Fitting a minibinder to a tyrosine-rich sheet

A sheet lined with tyrosines poses a mixed chemical problem: the rings offer nonpolar surface to cover, while their hydroxyls and the acidic side chains among them need polar partners or water. The target here, a lipocalin-like domain-containing protein from Spirosoma, presented such a site to a 64-residue helical minibinder. All structures and binding effects described here were predicted by computation, and none was measured.

Target sequence: MKKRYALLVLVTLAFAACSKKSDVTPADPATVVAGTYAMTNLRYDSAGVSVYNITLPANSISGTIVARRDSATVIYTTYTIKQTGYSDYNDTFGQLKLQGTTAPYDIYYGANKVGTTDGKTFTIDYSYTDQGTTYREVYAGQKQ

Starting binder sequence: QRSSSRAERALLIVVRYLAPEMGLEISDEEELEEIAEEVKEFFRENPDFTQEEVKEKIAEIKSR

Folding the sequences together gives this model.
């Protein structure tokens, strides 16, 4: 009585498309934050003196911040500066930790709080000392 | 020559941004890196600098 065509459960096993329904679960912080942000501000200070502080995009210069999800609370952050007449400049903050259960999240580079993000805006404001001089780098962006 | 410090790398962006305001074109990457290194030294030696002095320093180095 068993027909081999009873194994045609292939028609009923269209569950290969089920992956489209996995977005009901509340997103973790890194999922909320992950994406590409168009830079809106770029600032550089040396010894407490603002060398420049500009709103982007300007006529010749623009930038992006990219946050990639590495785990539930960790992103990998890179940034690119594009400028007419120059090759793209690419650099990284590497892995940054998101702290908080809901947006907005604090951003940590090791033990140092270096910024904030709510997944719609993204701001790094990082100060450090190099050979006795204090520098400050600010990168801010709006999610595309 | 390649900059390894974060300060020197960020200064590349500073130099690239300020040069056009002075009508300078600095498209050679090694030259940009050398200028950025000298500007970093300028900051160390002149902590009360102004942005105009930074522009003047970039122009001085470029004119060599």
């Amino acid at each position: 009585m068993k027909k081999r065509y009873a194994l045609l459960v292939l028609v009923t096993l269209a569950f290969a498309a089920c992956s489209k329904k996995s977005d009901v679960t509340p997103a973790d912080p890194a999922t909320v934050v992950a994406g590409t942000y168009a830079m809106t501000n770029l600032r550089y200070d040396s010894a407490g003196v603002s060398v420049y502080n500009i709103t982007l995009p300007a006529n010749s210069i623009s930038g992006t911040i990219v946050a990639r999800r590495d785990s539930a609370t960790v992103i990998y952050t890179t940034y690119t500066i594009k400028q007419t007449g120059y090759s793209d400049y690419n650099d990284t903050f590497g892995q940054l930790k998101l702290q908080g259960t809901t947006a907005p999240y604090d951003i940590y580079y090791g033990a140092n709080k270096v910024g904030t993000t709510d997944g719609k805006t993204f701001t790094i404001d990082y100060s450090y000392t190099d050979q006795g001089t204090t520098y400050r780098e600010v990168y801010a962006g709006q999610k595309q | 020559q390649r900059s390894s410090s974060r300060a020197e790398r960020a200064l590349l962006i500073v130099v690239r941004y300020l040069a056009p305001e002075m009508g300078l074109e600095i498209s050679d990457e090694e030259e940009l890196e050398e200028i950025a290194e000298e500007v970093k030294e300028f900051f160390r030696e002149n902590p009360d600098f102004t942005q105009e002095e930074v522009k003047e320093k970039i122009a001085e180095i470029k004119s060599r």

The binder's first helix lay across the target's strands, with its R6 forming a salt bridge to target E137 and its Y17 resting against target Y52, I54 and I61. The second and third helices and the loop between them touched the edges of the site. Each variant was built on, and compared with, the best design so far, called the working design. All mutations were in the binder.

The first variant combined A7L and V14S, and predicted binding worsened. Both positions lay in the first helix. A7 had nestled against target Y128 and Y135, its backbone hydrogen-bonded to Y44 and Y128, whereas leucine only grazed Y44. Serine gave up valine's nonpolar contact with target Y44 and Y52. The binder shifted, and its R6 lost hydrogen bonds. Crowding at position 7 or lost coverage at 14 could have been responsible.

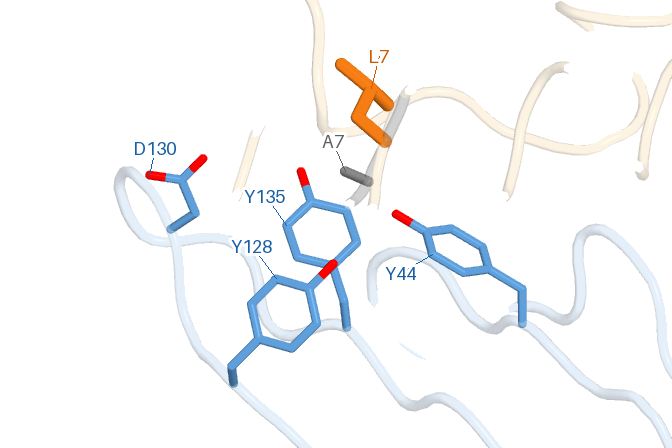
A7L is shown with target Y44, Y128, D130 and Y135, with the old side chain in gray, the new one in orange and target residues in blue. Dashes in these pictures mark polar contacts in a single prediction; only those that persist from model to model count as bonds in the text.

With L11Y and K40Y, binding was expected to increase greatly. In the first helix, Y11 kept leucine's contact with target Y44 and also reached S46, hydrogen-bonding to it. In the second, Y40 exchanged lysine's salt bridge to target D130 for a hydrogen bond and leaned against Y135. Each tyrosine thus offered both a ring and a hydroxyl, which plausibly suited this mixed surface, though the variant could not apportion the credit. Both mutations entered the working design.

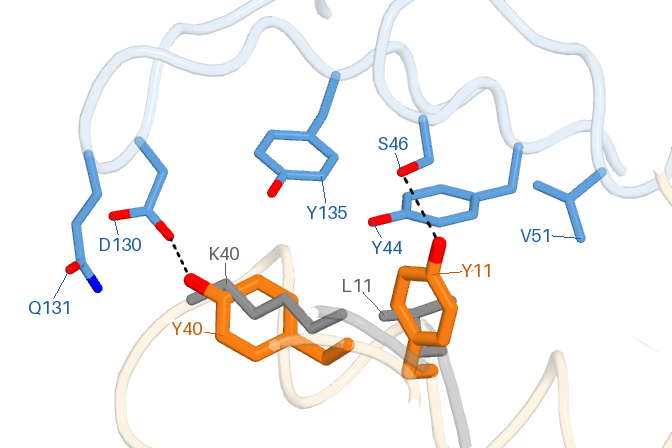
K40Y and L11Y are shown with target Y44, S46, V51, D130, Q131 and Y135.

Mutated by L18F, the binder was predicted to hold the target more strongly. L18, late in the first helix, had only brushed target V51, and the larger phenylalanine settled against it. Better coverage of that nonpolar side chain probably outweighed the loss of a hydrogen bond between binder R44 and target Q131. F18 was carried forward.

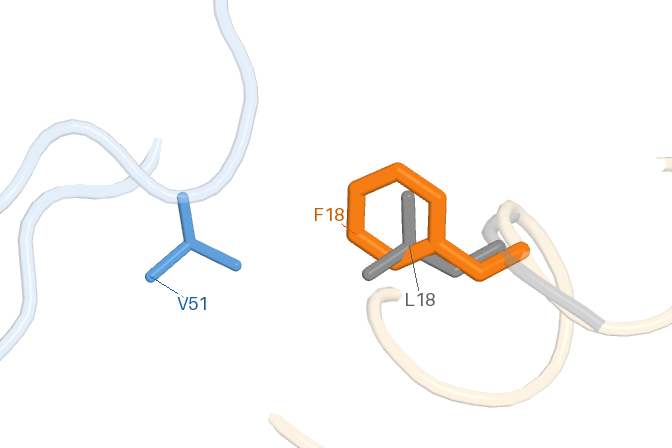
L18F is shown with target V51.

Next came P20N, and computed binding held about steady. At the end of the first helix, proline had made glancing contact with target Q83 and Y86, while asparagine hydrogen-bonded to the backbone of T84. A new hydrogen bond often merely replaces one to water, which may explain the lack of gain. P20 stayed.

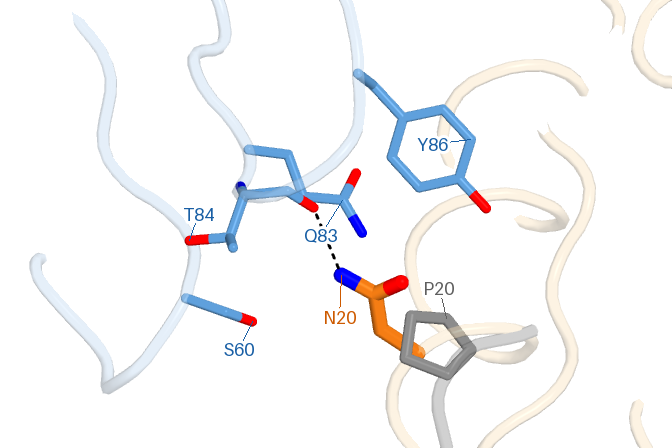
P20N is shown with target S60, Q83, T84 and Y86.

For L12I with L24I, binding was expected to stay roughly level with the working design. Isoleucine at 12, in the first helix, lay against target Y89 just as leucine had. Position 24, in the following loop, went from no lasting contact to a light touch on target Y86. These swaps preserved size and nonpolar character, and neither was kept.

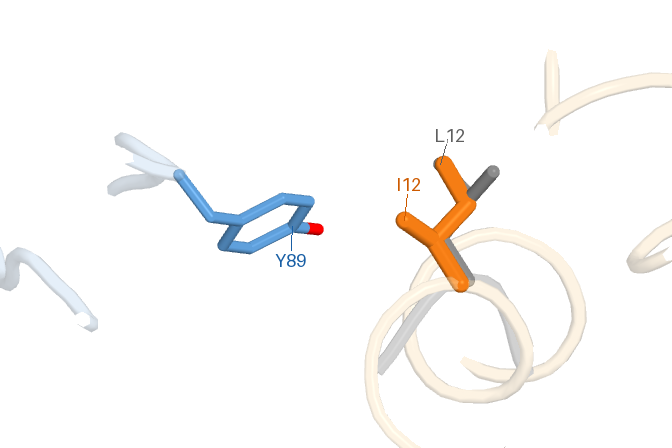
L12I is shown with target Y89.

Given F43L alone, the binder was predicted to bind less strongly. F43, in the second helix, had touched target S46 in the starting design, but by now it had no steady contact, and neither did leucine. Elsewhere, binder A7 lost its backbone hydrogen bond to target Y44, and binder Y11 drew back from S46. Direct contacts did not explain the result, so the ring may have been bracing the first helix. F43 was retained.

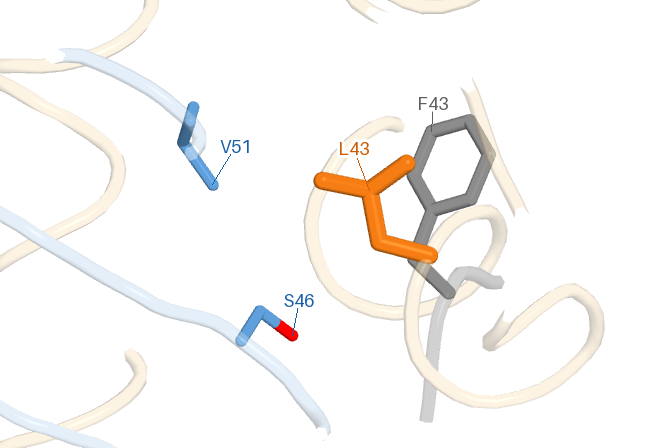
F43L is shown with target S46 and V51.

The next mutation was V14P, and modelled binding worsened. Valine had sat among target Y44, V51 and Y52, but proline reached only V51 and Y52. Binder Y11 also lost its hold on target S46, and binder F18 left V51. Proline lacks the amide hydrogen that a helix needs and may have distorted this one. Like the earlier serine, it also left target Y44 less covered. V14 remained.

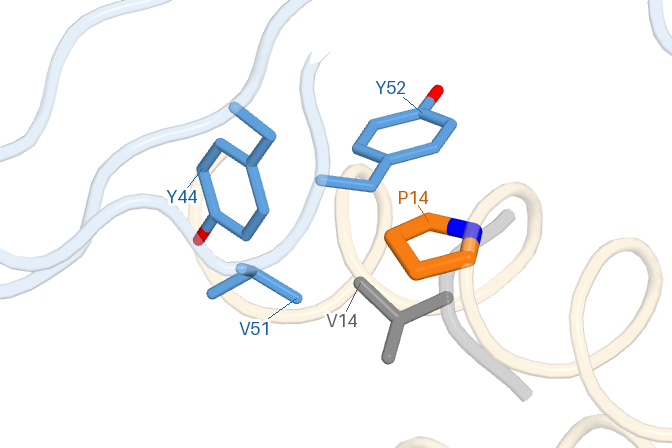
V14P is shown with target Y44, V51 and Y52.

Once R6K and L12I were introduced, binding was expected to decrease. Near the start of the first helix, lysine kept the salt bridge to target E137 and the hydrogen bond to Y79, and added one to Y139. However, it lost arginine's hydrogen bond to the T92 backbone and its contact with F93 and Y126. I12 again met target Y89. Since L12I had appeared harmless earlier, the likelier cause was the loss of arginine's flat guanidinium group, which suits aromatic surroundings. Neither mutation was adopted.

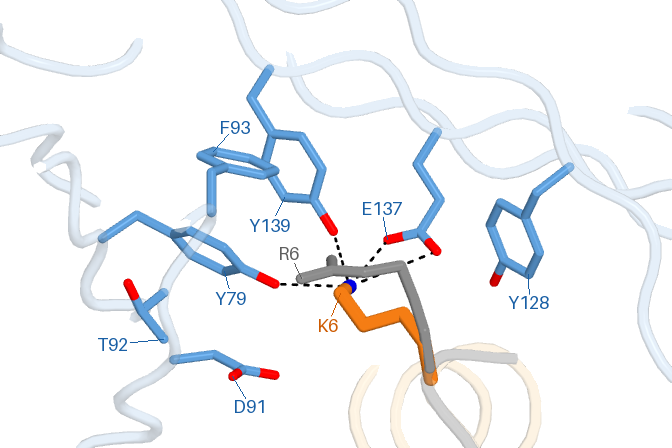
R6K is shown with target Y79, D91, T92, F93, Y128, E137 and Y139.

With the reversion Y11L, the binder was predicted to bind far less strongly. Leucine still touched target Y44 but no longer contacted or hydrogen-bonded to S46, and binder F18 and F49 lost contact with target V51 and V49, respectively. This variant isolated position 11 and showed that its tyrosine mattered in the model, probably through both its reach and its hydroxyl. Y11 stayed.

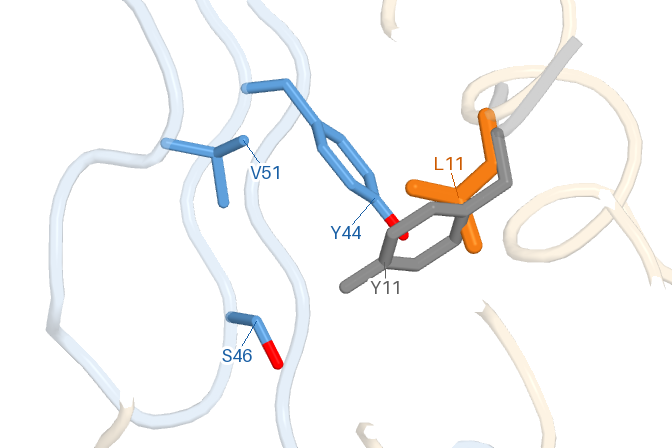
Y11L is shown with target Y44, S46 and V51.

R16K was then paired with F43L, and predicted binding worsened sharply. R16, in the first helix, had hydrogen-bonded to target Q83 and the S87 backbone while lying against Y86. The variant could not be placed on the target with confidence, so its contacts could not be read. F43L had already been unfavorable alone, which left the lysine's share uncertain. The pair was set aside.

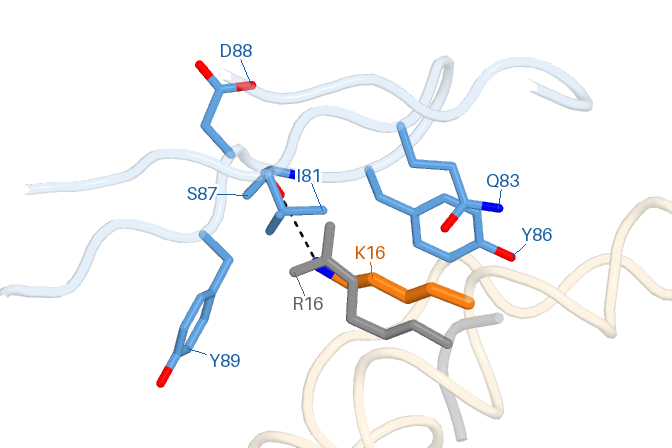
R16K is shown with target I81, Q83, Y86, S87, D88 and Y89.

With A10G and I13N, both in the first helix, binding was expected to increase. Alanine had rested on target Y44, whereas glycine only skimmed Y44 and Y52. Asparagine kept isoleucine's contact with target Y89 but not with Y52. Elsewhere, binder R16 met target Y89, binder R44 regained Q131, and binder V54 reached V51 as F18 left it. The mutated residues' own contacts did not explain the gain, though less bulk may have let the binder settle differently. Both mutations joined the working design.

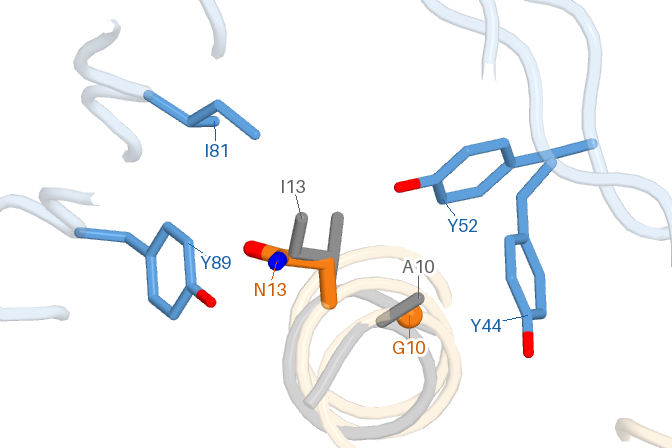
I13N and A10G are shown with target Y44, Y52, I81 and Y89.

Carrying S5T and F49A, the binder was predicted to bind much less strongly. Threonine, just before the first helix, hydrogen-bonded to target D130, which serine had hardly touched. F49, in the loop before the third helix, had covered target S46, A47 and V49, and alanine made no lasting contact. Binder A7 and Y11 also lost some packing. Removing the ring was the more plausible cause, although it was not tested alone. Neither mutation was kept.

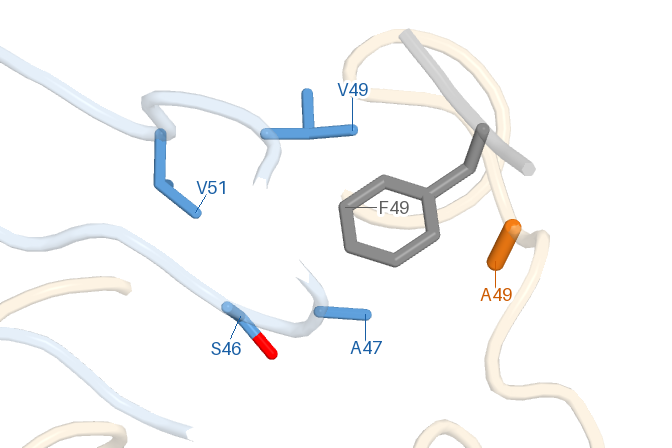
F49A is shown with target S46, A47, V49 and V51.

The following variant combined F43L and R44Q in the second helix, and computed binding worsened greatly. Position 43 again lacked steady contact with either side chain. R44 had lain against target Q131 and hydrogen-bonded to it, while glutamine bonded to T133 and Y135 instead. Binder R16 and V54 lost contact with target Y89 and V51, respectively. Its earlier showing made F43L the main suspect, and the working design stood.

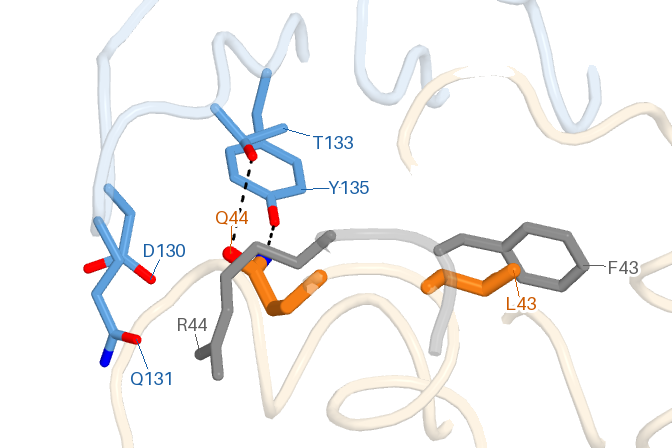
R44Q and F43L are shown with target D130, Q131, T133 and Y135.

When R44Q was combined with Q51S, binding was expected to stay about level. Q44 traded target Q131 for hydrogen bonds to T133, Y135 and the D130 backbone. In the third helix, S51 touched target V51 but lost glutamine's hydrogen bond to that residue's backbone. These exchanges appeared to balance, adding to the suspicion of F43L in the previous variant. Neither was carried forward.

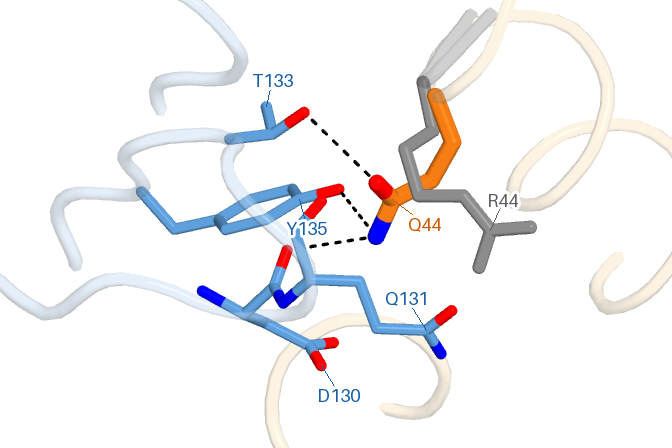
R44Q is shown with target D130, Q131, T133 and Y135.

With R16K alone, the binder was predicted to bind about as strongly as before. Lysine preserved the backbone hydrogen bond to target Q83 and the contact with Y86, but lost those with Y89 and the S87 backbone. Binder R9 gained a hydrogen bond to target Y89, perhaps compensating. Lysine was therefore tolerated, although the working design had changed since its pairing with F43L. R16 stayed.

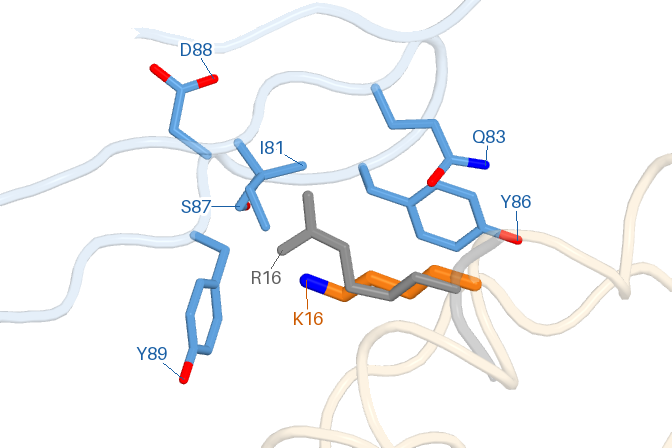
R16K is shown with target I81, Q83, Y86, S87, D88 and Y89.

P20N was also tried with R44Q, and predicted binding held roughly constant. N20 replaced proline's faint contacts with hydrogen bonds to target S60 and the T84 backbone. Q44 left target Q131 to bond with Y135 and the D130 backbone, while binder R16 lost its backbone hydrogen bond to Q83. Rearranging polar contacts at the rim again brought no apparent net gain, and neither mutation was kept.

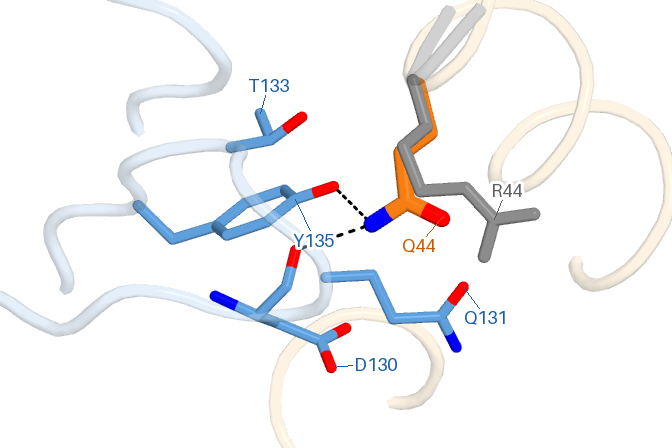
R44Q is shown with target D130, Q131, T133 and Y135.

The best design overall therefore carried A10G, L11Y, I13N, L18F and K40Y. It was predicted to bind far better than the starting design, and its interface was modelled with confidence.

Final binder sequence: QRSSSRAERGYLNVVRYFAPEMGLEISDEEELEEIAEEVYEFFRENPDFTQEEVKEKIAEIKSR

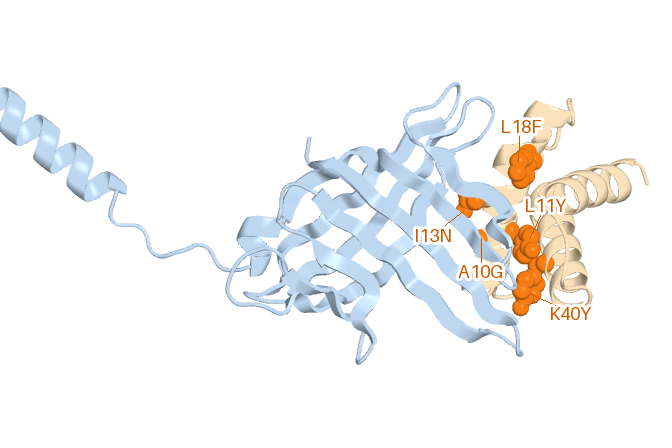
The whole final complex is shown with the target in pale blue, the binder in pale orange and the side chains that differ from the start as orange spheres.

For this target, the predictions favored an interface carried by the binder's first helix. The clearest need was tyrosine at 11, spanning target Y44 and S46. They also favored valine at 14 against target Y44, V51 and Y52 and, on evidence from paired mutations, arginine at 6 between E137 and its aromatic neighbors and a small residue at 7. G10 and N13 were favored as a pair. Binder Y17 covered target Y52, I54 and I61 but was never varied.

Around that core, the predictions favored aromatic side chains: phenylalanine at 18 and 43, although neither held a steady target contact in the final model, probably phenylalanine at 49 over target S46, A47 and V49, and tyrosine at 40 beside target D130, though its own contribution was never isolated. Positions 12, 16, 20, 24, 44 and 51 accepted the alternatives tried in at least some variants, and extra hydrogen bonds at the rim earned little. The changes to avoid were proline at 14, leucine at 11 or 43 and, less certainly, lysine at 6, bulk at 7, serine at 14 and alanine at 49.